# An antibody Fv against an ArsR family transcriptional regulator

The target, from Gammaproteobacteria: MAIDKVMSEHQRLSILLALGAMNGYQTNDSMLQSACAAYGHTMSNDRVLSHLAWLKEQGLVSLESNGAYTMATLSGRGQDVSNGMATCPGVKKPRAK

The starting Fv: VH: QVQLQESGPGLVKPSETLSLTCTVSGFSVSKGLWHWVRQAPGKGLEWLGVILNGGYTNYNTPFTSRLTISVDTSKNQFSLKLSSVTAADTAVYYCARQLQNYLAHWGQGTLVTVSS VL: EIVLTQSPDFQSVTPKEKVTITCRASQSVGIFLHWYQQKPDQSPKLLIKHASTLASGIPSRFSGSGSGTDFTLTINSLEAEDAATYYCQQGNFFPFTFGQGTKLEIK

Predicted structure:
Amino acid sequence: MAIDKVMSEHQRLSILLALGAMNGYQTNDSMLQSACAAYGHTMSNDRVLSHLAWLKEQGLVSLESNGAYTMATLSGRGQDVSNGMATCPGVKKPRAK
Amino acid sequence: QVQLQESGPGLVKPSETLSLTCTVSGFSVSKGLWHWVRQAPGKGLEWLGVILNGGYTNYNTPFTSRLTISVDTSKNQFSLKLSSVTAADTAVYYCARQLQNYLAHWGQGTLVTVSS
Amino acid sequence: EIVLTQSPDFQSVTPKEKVTITCRASQSVGIFLHWYQQKPDQSPKLLIKHASTLASGIPSRFSGSGSGTDFTLTINSLEAEDAATYYCQQGNFFPFTFGQGTKLEIK
């Protein structure tokens, strides 16, 4: 039941990509869950929140929570990681399509 | 200012494919989340689907077998194809841009009539 | 799919009166419920985002409230230009869904 390292790296990239697609680079955890599923990465809400906490620790997102939902905002460094201008161990490197 | 404009044939024969294009100006179609919504005459709004960067899509369940949404980055456009149409597909079709989790920018809409 | 049920379907109202429209969600959407105004032959226009935040350029006579499953759009002191159809929309999950609409007419 543990998520392996490779799966986690892809899931974290999908969160950054979803945020990067938002005007204002910001949305809530439930919307991120839906957007990541559209990218092919279906996750529980708890898993999304766990990744958000990890990404915050790396300085790739900022979080604002009120107990009912979490708003995530992509940082400048998070954007650079999402588009391949920077790297972060634990986040999959993006590929051109 | 972001602007969206729908274009395409206003009349489609039953069983054929409805094809529409949304031209985006003031923002890159390769970024953002881009939606199609329709409204049958005298009826409410019906969400059809969304396309994300990288070409990934999410379609409303009744349309999963008939609907294709795609992006043309060279023309800064995204498009809708709806196959096997019937009179029930007659509607005004809107393209829209998502901001966070609401639809902030809408096209003016285009009426498509399905009639033999 | 999250079903949104608006009430009433239709209301004929006198100018300057207070109008209340409700939207009930089949399951919780947190605050991620939005309101749109649509005038005849026009595209929908965002009025309220996140249950209670006015969109840019929207007059203060419009307000929204609620969270979870029960939401209200209020127009304080109705004006003639407010004759339109109003839709709620949830943005908590795909597929996005809309309420069936509430048509307001001026007496």
């Amino acid at each position: 039941m543990a998520i392996d390292k490779v799966m986690s790296e892809h899931q974290r990239l999908s969160i950054l990509l979803a945020l990067g697609a938002m005007n204002g680079y910001q949305t809530n955890d439930s919307m991120l869950q839906s957007a990541c599923a559209a990218y092919g990465h279906t996750m529980s809400n708890d898993r999304v929140l766990s990744h958000l906490a990890w990404l915050k620790e790396q300085g790739l997102v900022s979080l604002e929570s009120n107990g009912a939902y979490t708003m995530a905002t992509l940082s400048g460094r998070g954007q650079d990681v999402s588009n391949g201008m920077a790297t972060c161990p634990g986040v999959k490197k993006p590929r051109a399509k | 200012q972001v602007q969206l404009q729908e274009s395409g044939p206003g009349l489609v024969k039953p069983s054929e494919t409805l094809s529409l294009t949304c031209t985006v100006s003031g923002f890159s179609v390769s970024k953002g989340l881009w939606h199609w919504v329709r409204q049958a005459p005298g009826k409410g709004l019906e969400w059809l689907g969304v396309i994300l960067n990288g070409g990934y899509t999410n379609y409303n369940t009744p349309f999963t077998s008939r609907l294709t949404i795609s992006v043309d980055t060279s023309k800064n456009q995204f498009s809708l194809k709806l196959s096997s149409v019937t009179a029930a597909d007659t509607a005004v079709y809107y393209c829209a841009r998502q901001l966070q989790n609401y639809l902030a920018h809408w096209g003016q809409g285009t009426l498509v009539t399905v009639s033999s | 799919e999250i079903v949104l049920t608006q009430s009433p379907d239709f209301q004929s109202v006198t100018p300057k009166e207070k109008v209340t429209i409700t939207c009930r969600a089949s399951q919780s959407v947190g605050i991620f419920l939005h309101w749109y105004q649509q005038k005849p032959d026009q595209s929908p226009k965002l009025l309220i985002k996140h249950a209670s935040t006015l969109a840019s350029g929207i007059p203060s006579r419009f307000s929204g409230s609620g969270s979870g499953t029960d939401f209200t759009l209020t127009i304080n002191s109705l004006e003639a230009e407010d004759a339109a159809t109003y839709y709620c929309q949830q943005g908590n999950f795909f597929p996005f869904t809309f309420g069936q609409g509430t048509k307001l007419e001026i007496k």

The site runs from Ala21, Met22 and Asn23, through a strand bearing Thr27 and Asn28, into a helix presenting Ser30, Met31, Ser34, Ala35, Ala38 and Tyr39. Tyr69 and Met71 lie alongside. The heavy chain (HC) covers the Ala21 region and the far end of the helix, while the light chain (LC) takes the start of the helix and Tyr69.

Binder residues carry HC or LC, and unprefixed residues are the target's. Numbering is sequential along each chain. All structures and binding effects here are computed, not measured.

## 1. HC G32A

HC G32A is predicted to hurt binding badly. HC Gly32, in CDR-H1, makes a backbone-to-backbone hydrogen bond with Ala21, and the mutant has no reliable docking geometry. Glycine may permit a loop shape that alanine disfavors.

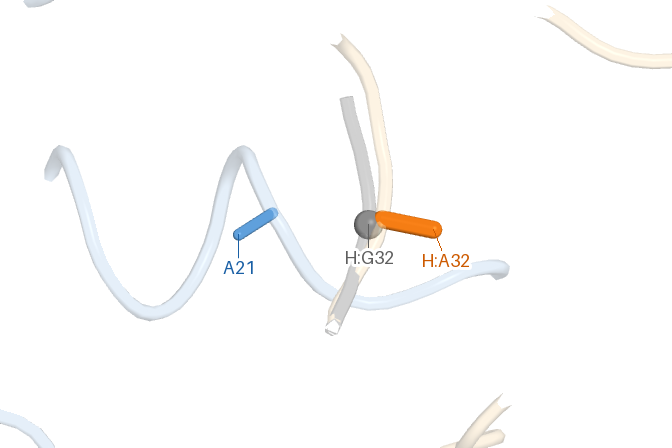
HC G32A near Ala21, laid onto the reference pose, with the old residue gray, the new one orange and the target blue. Only one of the repeated predictions is pictured each time, with dashes for its possible hydrogen bonds; the text follows the consensus of the predictions, so the two can differ.

## 2. HC Q100H

Incorporating HC Q100H is expected to reduce affinity. HC Gln100, in CDR-H3, lies against Gln26 and hydrogen-bonds to it. A rigid imidazole may not reproduce the amide's reach, though the mutant's placement is too uncertain to tell.

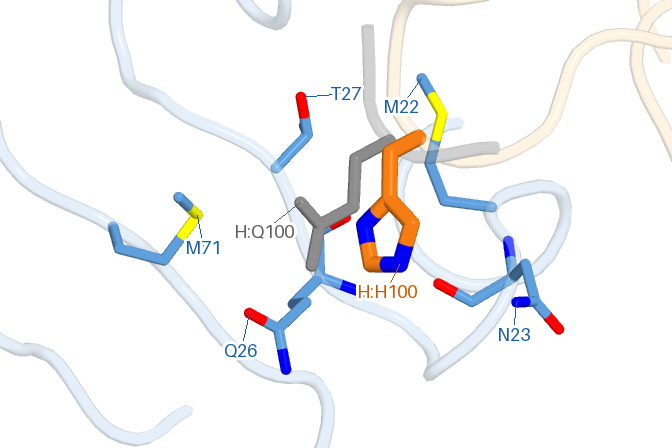
HC Q100H with Met22, Asn23, Gln26, Thr27 and Met71.

## 3. HC T57M and HC Q100S

Together, HC T57M and HC Q100S are expected to weaken the complex greatly. HC Thr57 only grazes Ala38, while serine is probably too short to replace HC Gln100 against Gln26. No dependable pose emerges, and neither change can be blamed alone.

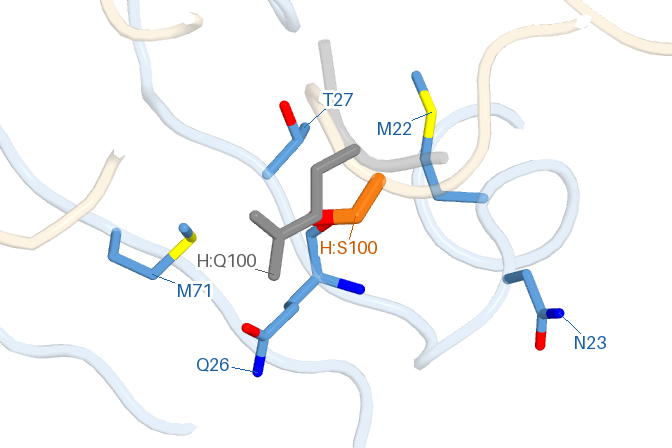
HC Q100S with Met22, Asn23, Gln26, Thr27 and Met71.

## 4. HC Y56M

With HC Y56M, the predicted grip loosens sharply. HC Tyr56, in CDR-H2, rests on Ala38 and Tyr39. Flexible methionine presumably substitutes poorly for that flat ring, but its own contacts cannot be assigned.

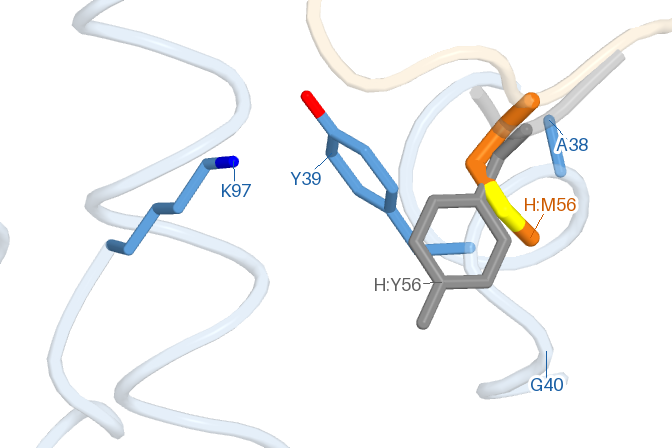
HC Y56M with Ala38, Tyr39, Gly40 and Lys97.

## 5. LC F93K

The computed effect of LC F93K is a large improvement, and this mutant becomes the reference. LC Phe93, in CDR-L3, lies against Ser30, whereas lysine only brushes Ser30, Met31 and Ser34. A flexible, charged side chain may suit these serines better than a hydrophobic ring.

Elsewhere, HC Asn101 gains a hydrogen bond to Thr27, while those from HC Asn53 to Tyr39, HC Arg97 to Asn23 and HC Gln100 to Gln26 disappear. The contacts alone do not explain so large a gain.

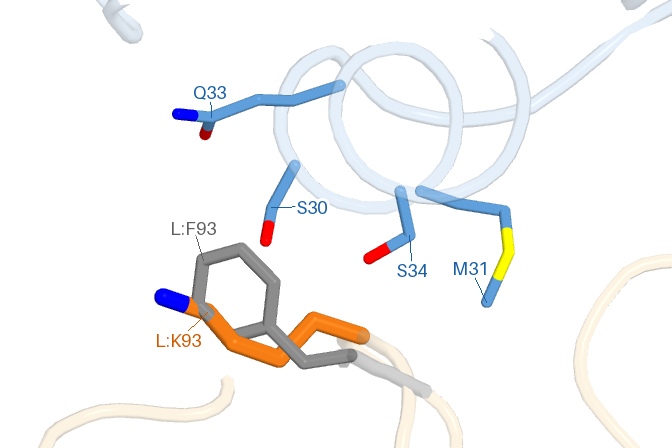
LC F93K with Ser30, Met31, Gln33 and Ser34.

## 6. HC N101D and LC F94H

The mutant combining HC N101D and LC F94H is predicted to bind far worse and cannot be placed reliably. HC Asn101 hydrogen-bonds to Thr27 and Asn28, and aspartate trades its donor group for a charge. LC Phe94 covers Met31 and Ser34, where histidine offers a smaller, more polar ring. Either change could be costly.

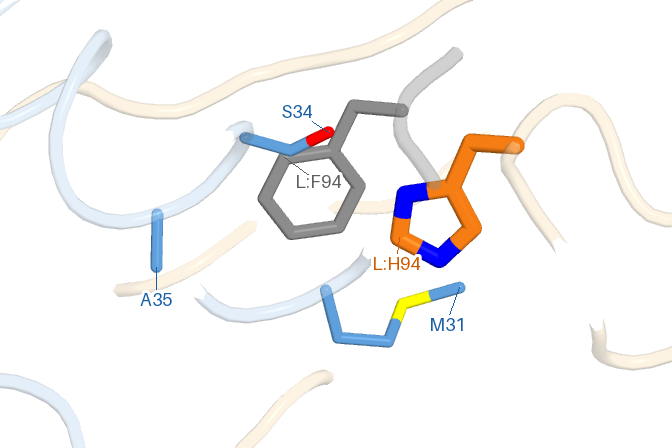
LC F94H with Met31, Ser34 and Ala35.

## 7. LC K93T

LC K93T hurts modelled binding. Threonine replaces the lysine's glancing contacts with a hydrogen bond to Ser34, so the loss is not obvious from the structure. Lysine's length or charge may be worth more than that bond.

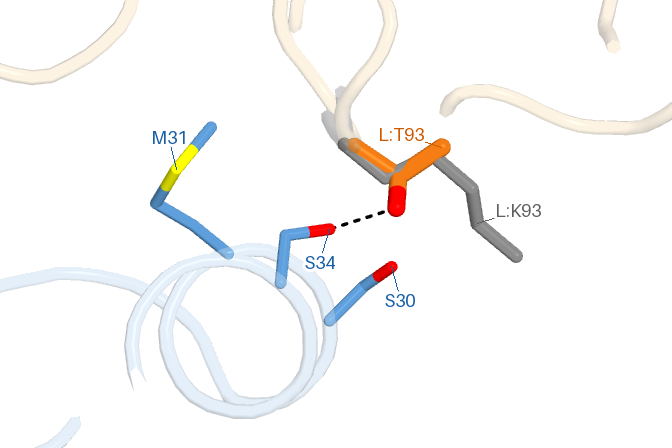
LC K93T with Ser30, Met31 and Ser34.

## 8. HC R97I

Incorporating HC R97I leaves predicted affinity about the same. In the reference, HC Arg97 merely skims Asn23, and isoleucine makes no lasting target contact. The position seems to contribute little, and arginine stays.

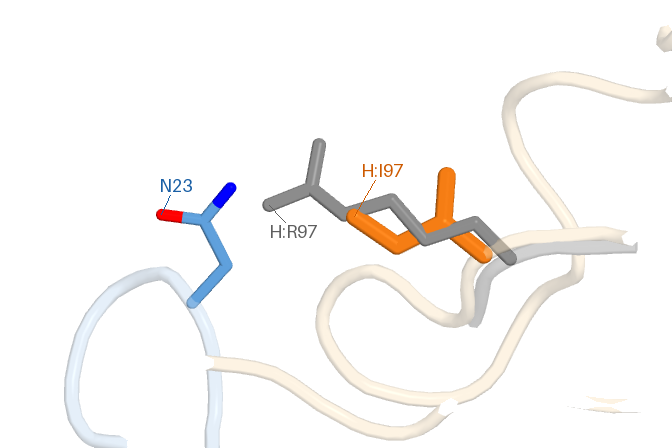
HC R97I with Asn23.

## 9. HC Y56I and LC F94M

HC Y56I with LC F94M is expected to weaken the complex severely. Both changes take an aromatic ring off the helix, one from Ala38 and Tyr39, the other from Met31 and Ser34. Hydrophobicity alone appears insufficient at one or both positions, although no trustworthy pose shows why.

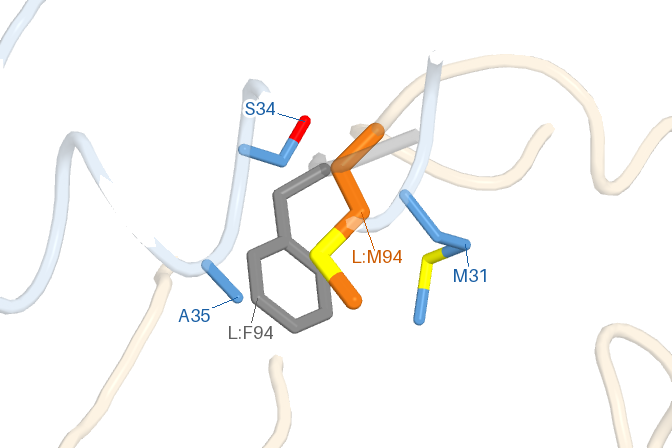
LC F94M with Met31, Ser34 and Ala35.

## 10. LC F32N

With LC F32N, the modelled grip is much looser. LC Phe32, in CDR-L1, spans Asn28, Tyr69 and Met71. A small polar amide probably cannot fill that space, and the mutant's docking is unresolved.

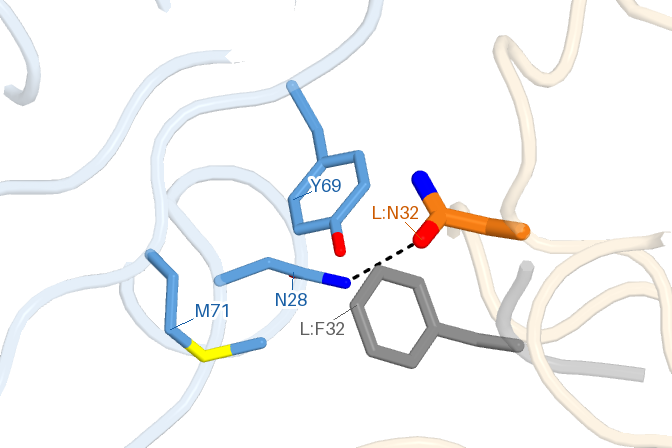
LC F32N with Asn28, Tyr69 and Met71.

## 11. HC N101Q and LC I31W

The effect of HC N101Q with LC I31W is a reduction in predicted binding. The longer HC Gln101 keeps the Thr27 hydrogen bond and leans on Met31, but loses the bond to Asn28. LC Trp31 gives up the isoleucine's packing against Tyr69 and only grazes Asn66 and Met71. A new backbone hydrogen bond between LC Gly30 and Tyr69 apparently does not compensate.

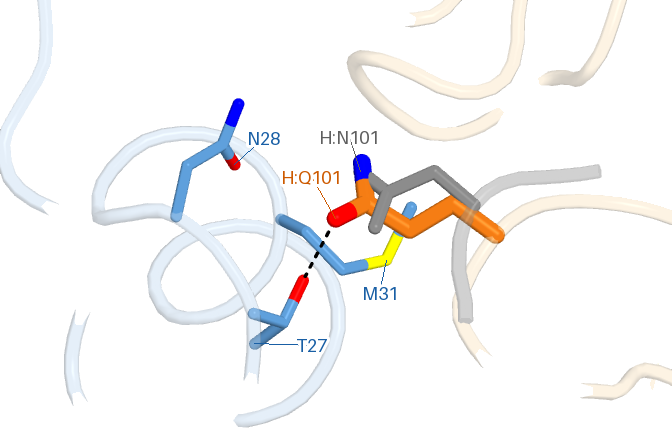
HC N101Q with Thr27, Asn28 and Met31.

## 12. HC G32F and LC N92H

The mutant carrying HC G32F and LC N92H is computed to bind worse than the reference. Where glycine just reaches Ala21, HC Phe32 lies on Met22 and Asn23, so bulk can be accommodated here. LC His92 hydrogen-bonds with Ser30 and Ser34 but lacks the asparagine's bonds to Asn28 and the Met31 backbone.

New packing appears elsewhere on Ala21, Met31 and Ala68, while HC Asn101 loses its Thr27 bond and LC Phe32 leaves Met71. The disturbed hydrogen bonding may outweigh the added surface.

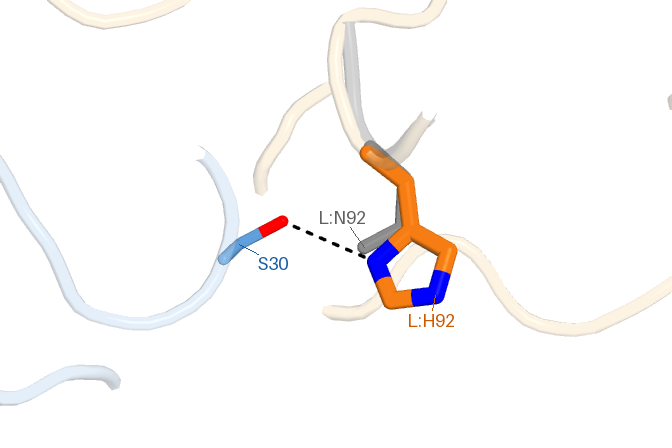
LC N92H with Ser30, the reference binder laid onto the mutant's pose.

## 13. HC N58Y

HC N58Y helps predicted binding and is carried forward. HC Asn58, in CDR-H2, hardly reaches Ser34 and Ala38, whereas tyrosine settles onto Ala38. The small alanine plausibly leaves room for a ring against the helix. Meanwhile LC Lys93 packs against Ser30, and LC Asn92 loses its hydrogen bonds to that serine.

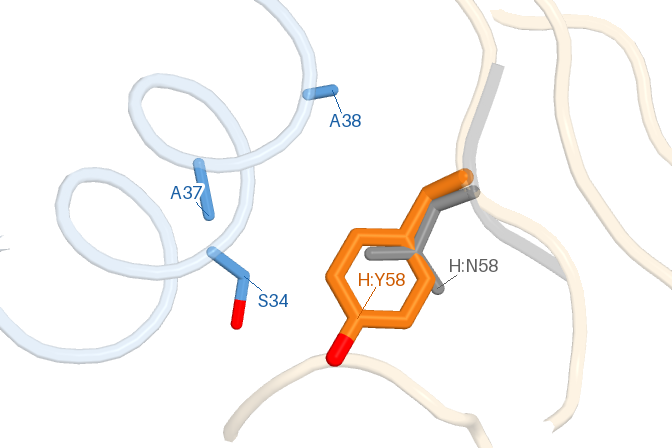
HC N58Y with Ser34, Ala37 and Ala38.

## 14. HC N53P and LC I31E

Incorporating HC N53P and LC I31E is expected to boost affinity, and both enter the reference. HC Pro53 sits on Ala21 as the asparagine does, and may stiffen CDR-H2. LC Glu31 preserves the isoleucine's packing against Tyr69 and adds a hydrogen bond, as a carboxylate can with a tyrosine hydroxyl. Their contributions cannot be separated.

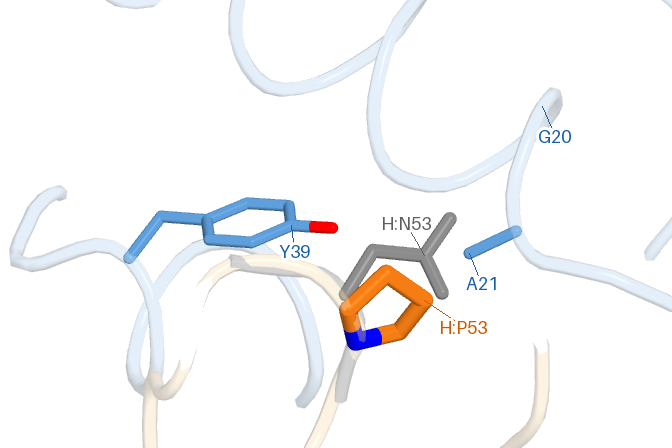
HC N53P with Gly20, Ala21 and Tyr39.

## 15. LC G91P

LC G91P is expected to weaken the complex greatly. LC Gly91 has only marginal contact with Met31, and the mutant yields no credible bound arrangement. Proline's restricted backbone may distort CDR-L3, displacing LC Asn92 and LC Phe94.

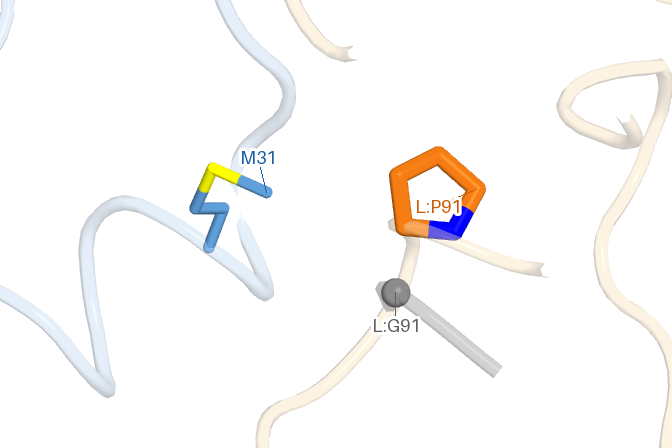
LC G91P with Met31.

## 16. LC F94R

With LC F94R, the predicted grip loosens drastically. LC Phe94 packs against Met31 and Ser34 and has a backbone hydrogen bond to the latter. The mutant's pose is uncertain, but burying a charge beside Met31 is probably unfavorable.

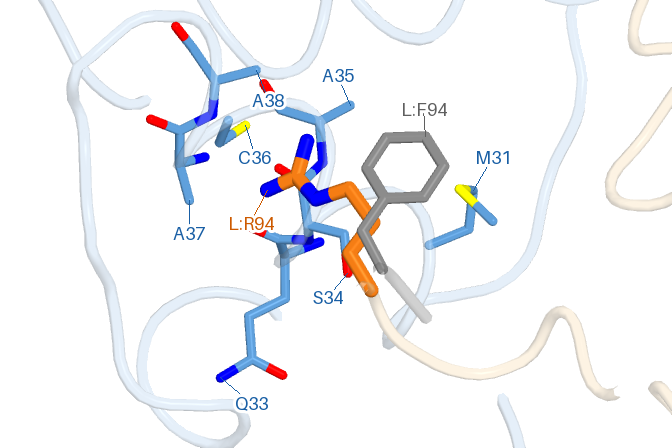
LC F94R laid onto the reference pose, with Met31 and Gln33 through Ala38.

## 17. HC Y56L

The computed effect of HC Y56L is a reduction in binding. Tyrosine rests on Tyr39 in the reference, while leucine meets both Ala38 and Tyr39, so lost contact is not the explanation. As with methionine, the missing ingredient may be aromatic packing.

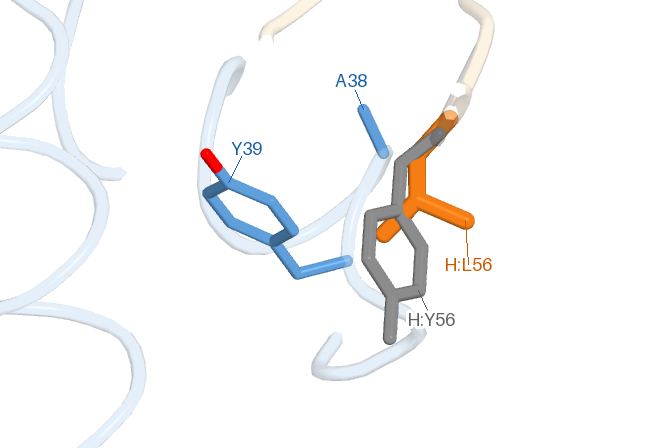
HC Y56L with Ala38 and Tyr39.

## The final design and what the target wants

The best design is mutant 14: VH: QVQLQESGPGLVKPSETLSLTCTVSGFSVSKGLWHWVRQAPGKGLEWLGVILPGGYTYYNTPFTSRLTISVDTSKNQFSLKLSSVTAADTAVYYCARQLQNYLAHWGQGTLVTVSS VL: EIVLTQSPDFQSVTPKEKVTITCRASQSVGEFLHWYQQKPDQSPKLLIKHASTLASGIPSRFSGSGSGTDFTLTINSLEAEDAATYYCQQGNKFPFTFGQGTKLEIK

It carries HC N53P, HC N58Y, LC I31E and LC F93K. It is predicted to bind far better than the start, with a confidently modelled interface.

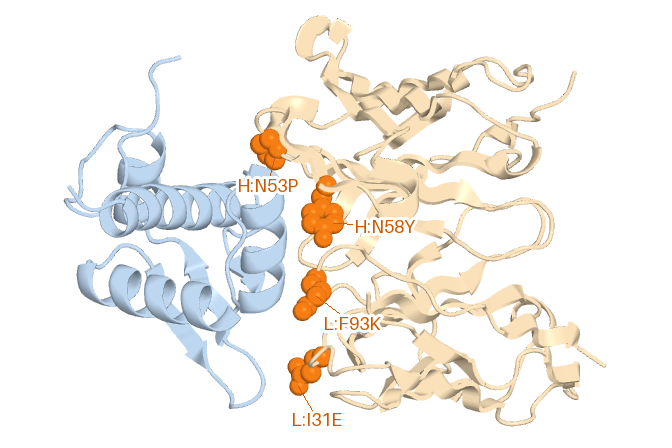
The final complex, target pale blue and binder pale orange, with side chains that differ from the start as orange spheres.

The predictions favor aromatic rings across the site: LC Phe94 on Met31 and Ser34, HC Tyr58 on Ala38, HC Tyr56 on Tyr39, and LC Phe32 on Asn28 and Tyr69. HC Leu33, HC Leu52, HC Leu99 and LC Phe96 add packing, though no mutant tests them.

Among polar residues, they favor LC Lys93 beside Ser30 over phenylalanine or threonine. Paired changes also support, less directly, HC Asn101 and LC Asn92 as hydrogen-bond partners for Asn28, and LC Glu31 at Tyr69 together with HC Pro53 at Ala21.

They argue against replacing the anchoring rings with aliphatic, small polar or charged side chains, and against alanine at HC Gly32, proline at LC Gly91 or histidine at HC Gln100.